# Side-chain swaps in a minibinder against HsaB

The target was HsaB, the reductase subunit of a flavin-dependent monooxygenase from Actinomycetes.

Target sequence: MSNVSESLRSVPSDAGVDPRILREVAGTFATGITIITCAVDGVPHGCAANAVMSLSLQPPLMLISLAETSRTRVAIERSGSFAINILSDDERGRELCSTFSGRADDKFQRSPFRSGCLGSPVLEGSLGRFECSVEDSHVTGDHTIFIGRVHRAAHADGDPLVFFRGRSRSLAA

Starting minibinder sequence: PKKYNLSDDQVTAAFRVMEEFIAEHPDLAEELEDLMSRVAEENPASVQTRMDAAGDALLEFFEEHGAEEYYEEAKAIIE

Computed backbone of the complex, before any changes:
Amino acid sequence: MSNVSESLRSVPSDAGVDPRILREVAGTFATGITIITCAVDGVPHGCAANAVMSLSLQPPLMLISLAETSRTRVAIERSGSFAINILSDDERGRELCSTFSGRADDKFQRSPFRSGCLGSPVLEGSLGRFECSVEDSHVTGDHTIFIGRVHRAAHADGDPLVFFRGRSRSLAA
Amino acid sequence: PKKYNLSDDQVTAAFRVMEEFIAEHPDLAEELEDLMSRVAEENPASVQTRMDAAGDALLEFFEEHGAEEYYEEAKAIIE
């Protein structure tokens, strides 16, 4: 109780919302976890992301938002395509989440994949996937929004790996 | 590969035909998936080039396997 009240009262009103508070509040909106992948000249790229939403059914569109500092963002601008790999709550999904949240140089050596229909890596063991071409993009604030036209989509049985309050966790139990 | 200049709508529709084929012919699914992966890897220059190559490869696959109904449906979409 006091920590939340004290935090809100200590934020200068004329400086806007404190980024720490923004992240804390945004974290109350539970999401799945994905790995966003693409390939440039046969070189795979990917990062973990939760800023993903279904945008439209007709036409079939997905939206992702990646930080301006993301190397995957830069790669997607060059590839013109990307895949969204939704993580399951099992050993493989937790391993993928850990691997692609870090800065390791061997992410794709440790993570079995195959090239999707537009060249973006499709990771083995995903709960679901979307394979997209970039239909549009918008640089806004410190992020880039990509609108992806979905050409293939698939899913598997299982429970999602959930992101809540800055941590990965199991769906309710 | 032929230059069809496929639109997003054409590519989406062609891949729907591919998914229907896979569902009805699971014994050929891995071979078709491998073909699509190879074609995508072999055409790194642009997403348009990969789209066109995928369409061409799909037509060739259906023709080679005597999948006449799928071939004609895909051809109508692509051409």

Every structure and every change in binding described here was predicted by a model, and none was measured at the bench.

## Step 1: Val11Phe

Val11Phe, in the binder's first helix, was predicted to be helpful. Valine had touched only the target's His151, whereas the ring also reached Cys117 and Leu118, probably burying more nonpolar surface. Binder Ala40 settled against target Leu118, while binder Met18 left target Arg152. This variant became the current lead.

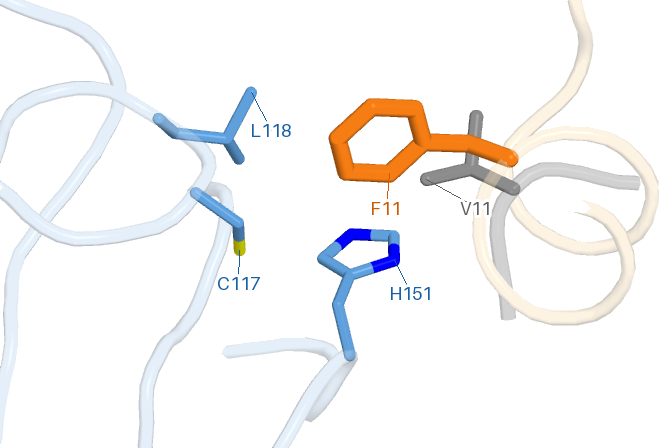
Val11Phe beside target Cys117, Leu118 and His151, with the old side chain gray, the new one orange and target residues blue. Each close-up shows one of several predicted models, with close polar atoms joined by dashes; the text counts only contacts that most of the models share.

## Step 2: Phe11Thr and Ala40Gln

Phe11Thr with Ala40Gln gave a far poorer predicted binder. Both swaps put polar groups where nonpolar ones had met the target's Leu118. The model could not place the variant reliably, so its contacts were unknown, and this step alone could not apportion the blame.

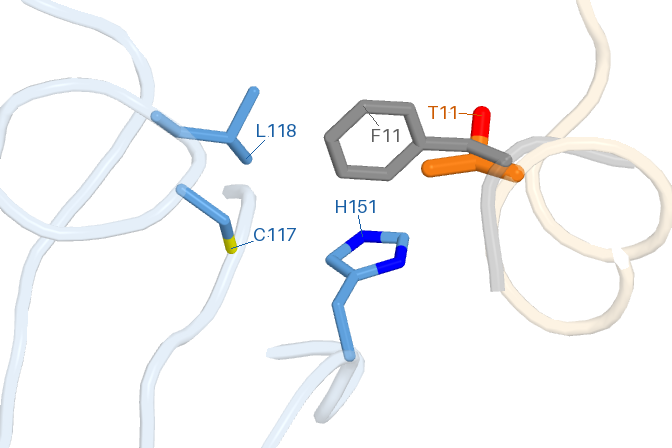
Phe11Thr near target Cys117, Leu118 and His151, with the variant overlaid on the earlier design's pose.

## Step 3: Phe11Thr

Phe11Thr alone was expected to reduce affinity sharply. Again no trustworthy binding arrangement emerged. With the rest of the binder as it stood, a small polar residue apparently could not replace the ring's coverage of target Cys117, Leu118 and His151. Phe11 stayed.

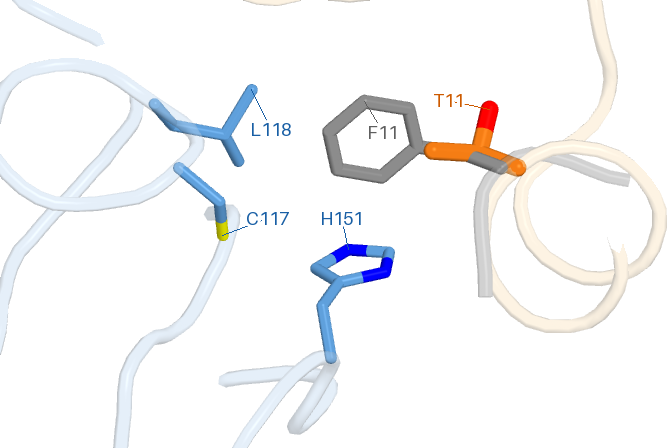
Phe11Thr superimposed on the earlier design's pose, alongside target Cys117, Leu118 and His151.

## Step 4: Ala40Gln

Ala40Gln, in the second helix, was a predicted loss. Alanine had rested against the target's Leu118; glutamine added contact with Cys117 and Gly119 and hydrogen-bonded to the Cys117 backbone. However, binder Glu33 and Asp34 lost their salt bridges to target Arg152 and Arg114, and binder Ser37 lost its bond to the target's Ser115 backbone. The longer side chain may have propped the helix away, so Ala40 was kept.

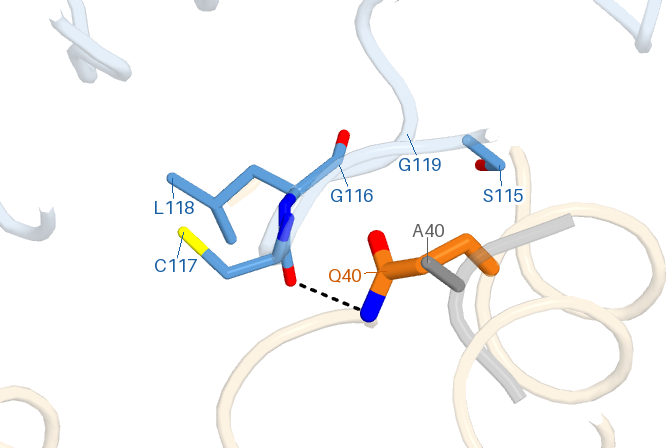
Ala40Gln next to the target segment from Ser115 to Gly119.

## Step 5: Ile22Met and Ala40Gln

Combining Ile22Met with Ala40Gln left the design less likely to bind, by the model. Position 22, in the first helix, made no lasting target contact as either residue. Gln40 again bonded to the target's Cys117 backbone, and the same links from binder Glu33, Asp34 and Ser37 disappeared, pointing to glutamine as the likely cause.

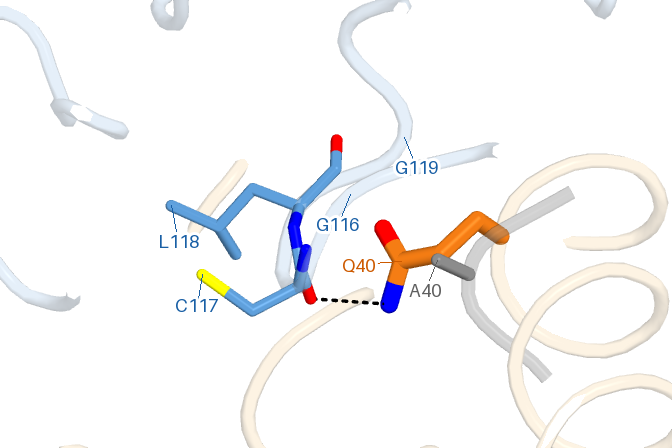
Ala40Gln with target Gly116, Cys117, Leu118 and Gly119.

## Step 6: Asp8Leu

Asp8Leu, early in the first helix, was predicted to be harmful. Aspartate had lain against the target's Arg149 and His151, close to the like charge of Glu135. Leucine removed that repulsion but touched only His151, and binder Ala40 and Met51 came away from target Leu118. In this setting, those losses seemed to outweigh the relief.

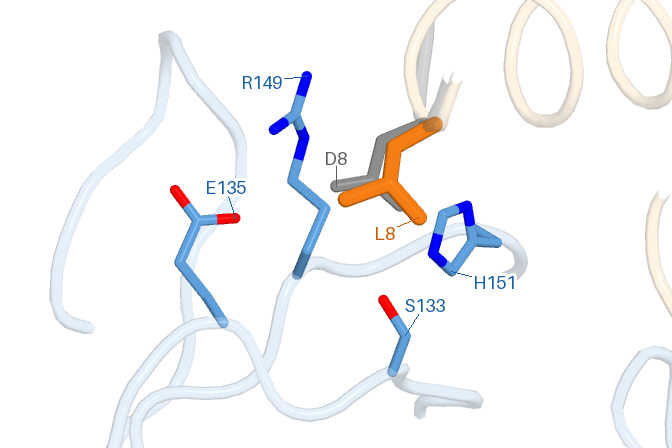
Asp8Leu among target Ser133, Glu135, Arg149 and His151.

## Step 7: Val39Ser

Val39Ser brought a large predicted loss. This second-helix valine had no persistent contact with the target, and the variant could not be positioned with confidence, so contacts offered no explanation. Valine may have supported the binder's own fold in a way that small, polar serine could not.

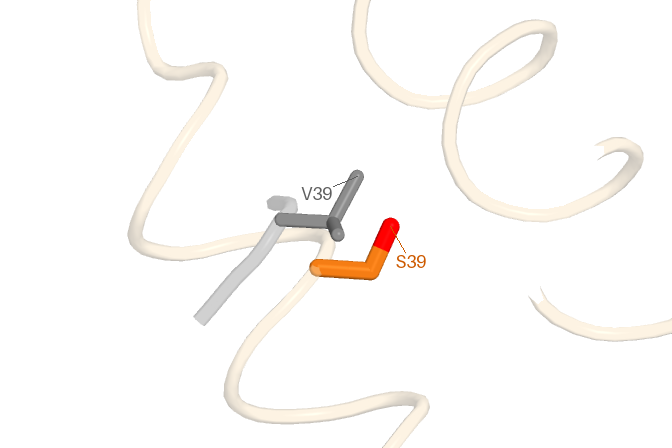
Val39Ser, with no target residue near enough to be drawn.

## Step 8: Asp8Leu and Phe11Thr

Together, Asp8Leu and Phe11Thr were expected to enhance affinity, although each had been predicted to be harmful alone. Leu8 now lay against the target's Glu135 and Arg149, without aspartate's charge conflict, while Thr11 kept only the His151 contact. Binder Thr12 gained a backbone hydrogen bond to target His151, and binder Phe15 also reached that histidine, though binder Val47 left target Leu118.

Removing the bulky ring plausibly let the first helix settle onto the target's strands in a position that suited leucine. Both swaps entered the current lead.

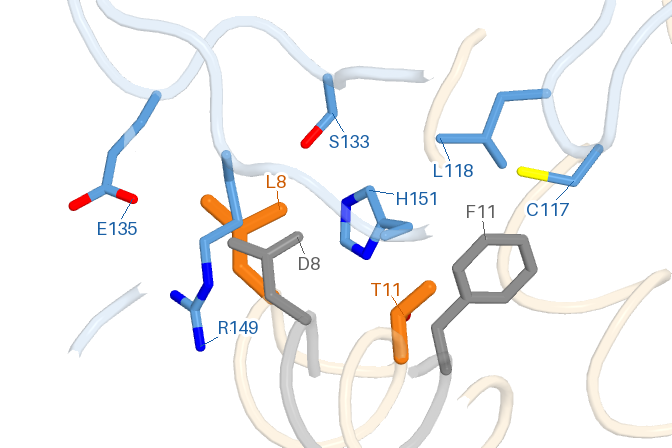
Asp8Leu and Phe11Thr with target Cys117, Leu118, Ser133, Glu135, Arg149 and His151.

## Step 9: Arg50Lys

Arg50Lys, in the third helix, made the design much less likely to bind, by the model. Arginine had hydrogen-bonded to the target's Ser81 and to the backbones of Ser79 and Leu118. Lysine merely leaned on Leu118 and Gly119, and binder Thr12 and Phe15 lost some of their hold on the target too. The charge was unchanged, so arginine's branched, hydrogen-bonding tip was probably what mattered.

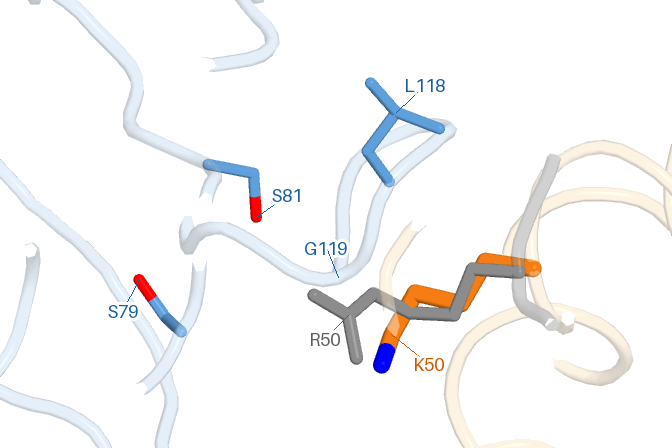
Arg50Lys near target Ser79, Ser81, Leu118 and Gly119.

## Step 10: Val47Phe

Val47Phe was predicted to be very harmful. Valine, also in the third helix, had fitted against the target's Gly80; the ring lay against Ser81, Leu118 and Ser133 instead. New contacts appeared elsewhere, but binder Arg50 lost its bond to target Ser81, binder Thr12 its backbone bond to target His151, and binder Leu8 its contact with target Arg149. The extra bulk seemed to disturb more valuable interactions than it created.

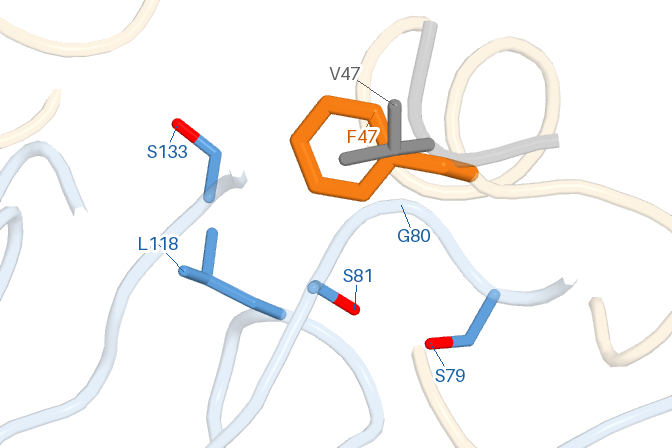
Val47Phe with target Ser79, Gly80, Ser81, Leu118 and Ser133.

## Step 11: Phe15His and Met51Glu

Phe15His with Met51Glu was expected to reduce affinity greatly. Phe15 had covered the target's Cys117, His151 and Arg152, and Met51, in the third helix, had touched its Leu118. The model found no dependable placement for the variant. Making these nonpolar contacts polar or charged was a plausible cause, but the swaps' separate effects were unknown.

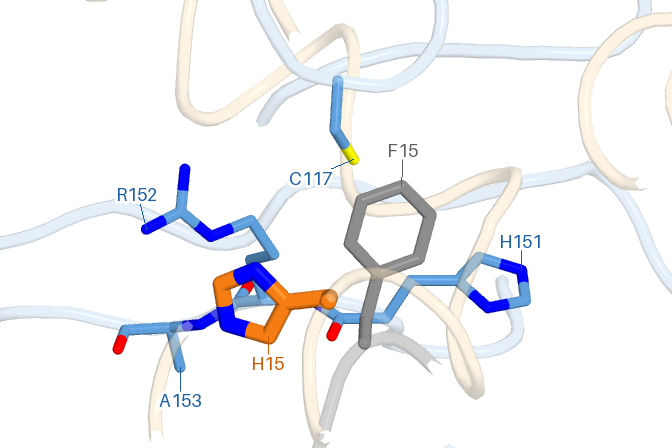
Phe15His near target Cys117, His151, Arg152 and Ala153, with the variant laid over the earlier design's pose.

## Step 12: Glu41Asp

Glu41Asp, in the second helix, yielded a poorer predicted binder. Glutamate had both hydrogen-bonded to the target's Ser115 and nestled against it. Aspartate kept only the bond, suggesting that the extra methylene was useful; a new contact between binder Met18 and target Arg152 did not compensate.

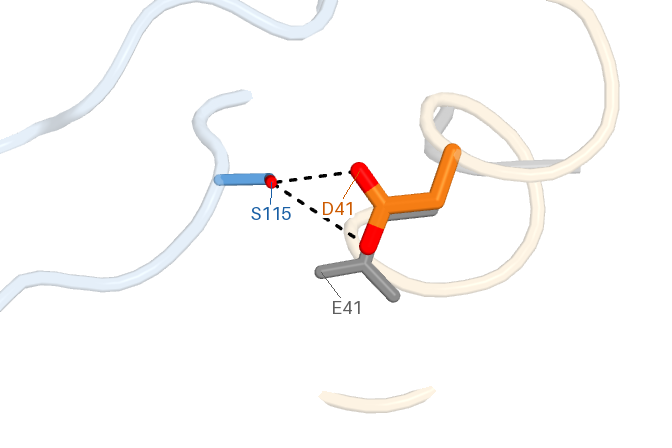
Glu41Asp beside target Ser115.

## Step 13: Leu8Ser

Leu8Ser was a predicted loss. Serine still touched the target's Arg149 but no longer Glu135. Alongside binder Thr11, removing the negative charge was apparently not enough, and a larger nonpolar side chain seemed to help. The current lead kept Leu8.

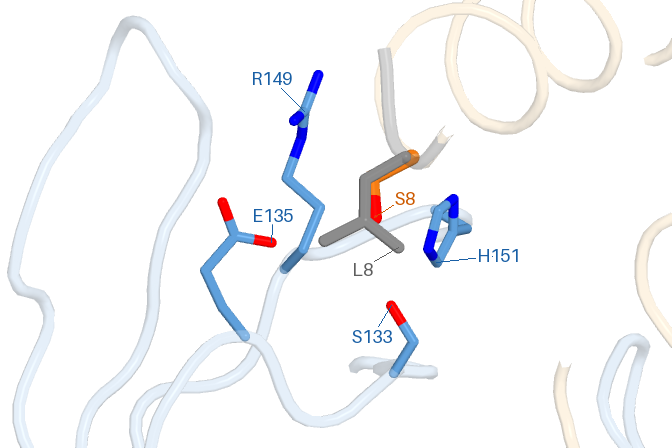
Leu8Ser facing target Ser133, Glu135, Arg149 and His151.

## Step 14: Glu19Asp

Glu19Asp, in the first helix, made the design more likely to bind, by the model. Both acids formed a salt bridge with the target's Arg152, and nothing else shifted, so the contacts did not explain the gain. The shorter side chain may have held the bridge with less flexibility to lose. Asp19 joined the current lead.

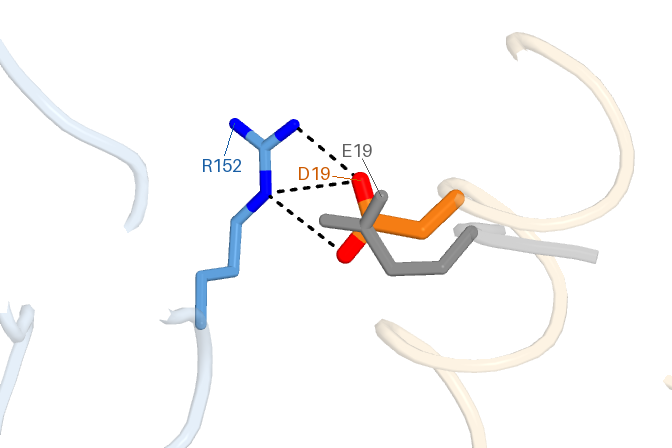
Glu19Asp beside target Arg152.

## Step 15: Leu8Ile

Leu8Ile was predicted to be harmless, with no real gain either. Isoleucine touched the target's Arg149 but not Glu135. Binder Thr12 lost its bond to target Arg149, and binder Ala40 and Met51 left target Leu118, at no evident cost. Since serine had also missed Glu135 yet fared worse, nonpolar bulk probably counted for more than that particular contact. Leu8 was retained.

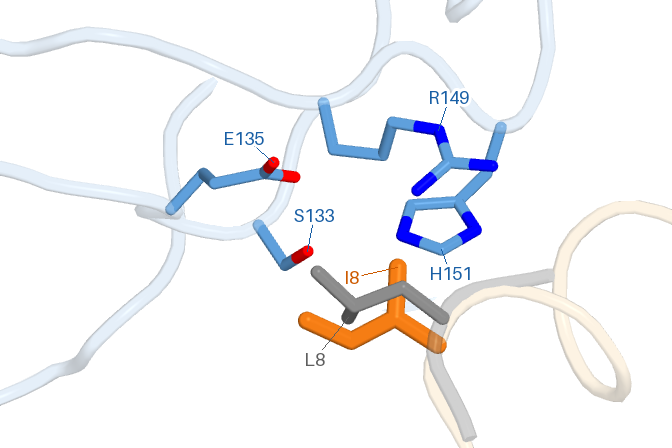
Leu8Ile among target Ser133, Glu135, Arg149 and His151.

## Step 16: Val47Gln and Arg50His

Val47Gln with Arg50His produced a much poorer predicted binder. The swaps replaced the valine beside target Gly80 and the arginine bonded to target Ser79, Ser81 and Leu118, and the model could not settle on a bound arrangement. Histidine was probably too short to make arginine's bonds, but neither swap was tried alone.

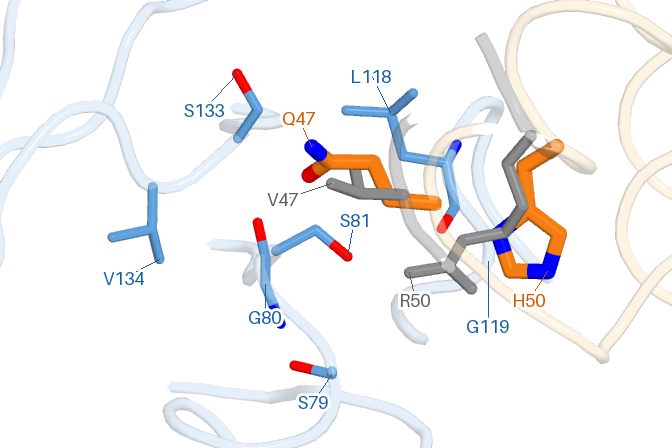
Val47Gln and Arg50His with target Ser79, Gly80, Ser81, Leu118, Gly119, Ser133 and Val134.

## The final design

The best design was the current lead from step 14, differing from the start by Asp8Leu, Val11Thr and Glu19Asp. It was a far better predicted binder than the starting design, and its interface was modelled with confidence.

Final sequence: PKKYNLSLDQTTAAFRVMDEFIAEHPDLAEELEDLMSRVAEENPASVQTRMDAAGDALLEFFEEHGAEEYYEEAKAIIE

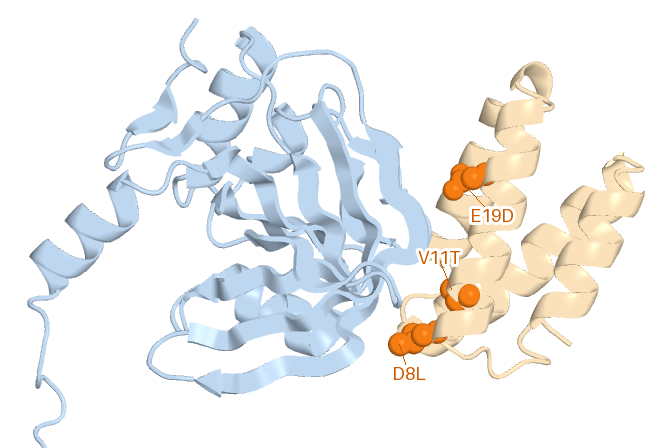
The final complex, with the target pale blue, the binder pale orange and side chains that differ from the start as orange spheres.

## What the predictions favored

Along the target's Glu135, Arg149 and His151, the predictions favored leucine or isoleucine at binder position 8, paired with threonine at 11. These positions had to be chosen together: with Asp8, the large Phe11 was preferred. Binder Thr12 supplied hydrogen bonds to target Arg149 and His151, and binder Phe15 gave aromatic cover to target Cys117, His151 and Arg152.

The target's arginines were met by binder acids: Arg149 by Asp9, Arg114 by Asp34, and Arg152 by Glu33 and Asp19. Of these acids, only position 19 was varied. The best length depended on the site, with aspartate favored there but glutamate at binder position 41, where it joined Ser37 in holding target Ser115.

Around the target's Ser79 to Ser81 and Leu118, the model favored binder Arg50 for its hydrogen bonds, compact nonpolar Ala40 and Val47, and, less certainly, Met51.

The predictions argued against added bulk at binder positions 40 and 47, lysine at 50, and serine at 8 or at 39, even though 39 had no steady target contact. New contacts were no guarantee of a predicted gain when they displaced existing hydrogen bonds and salt bridges.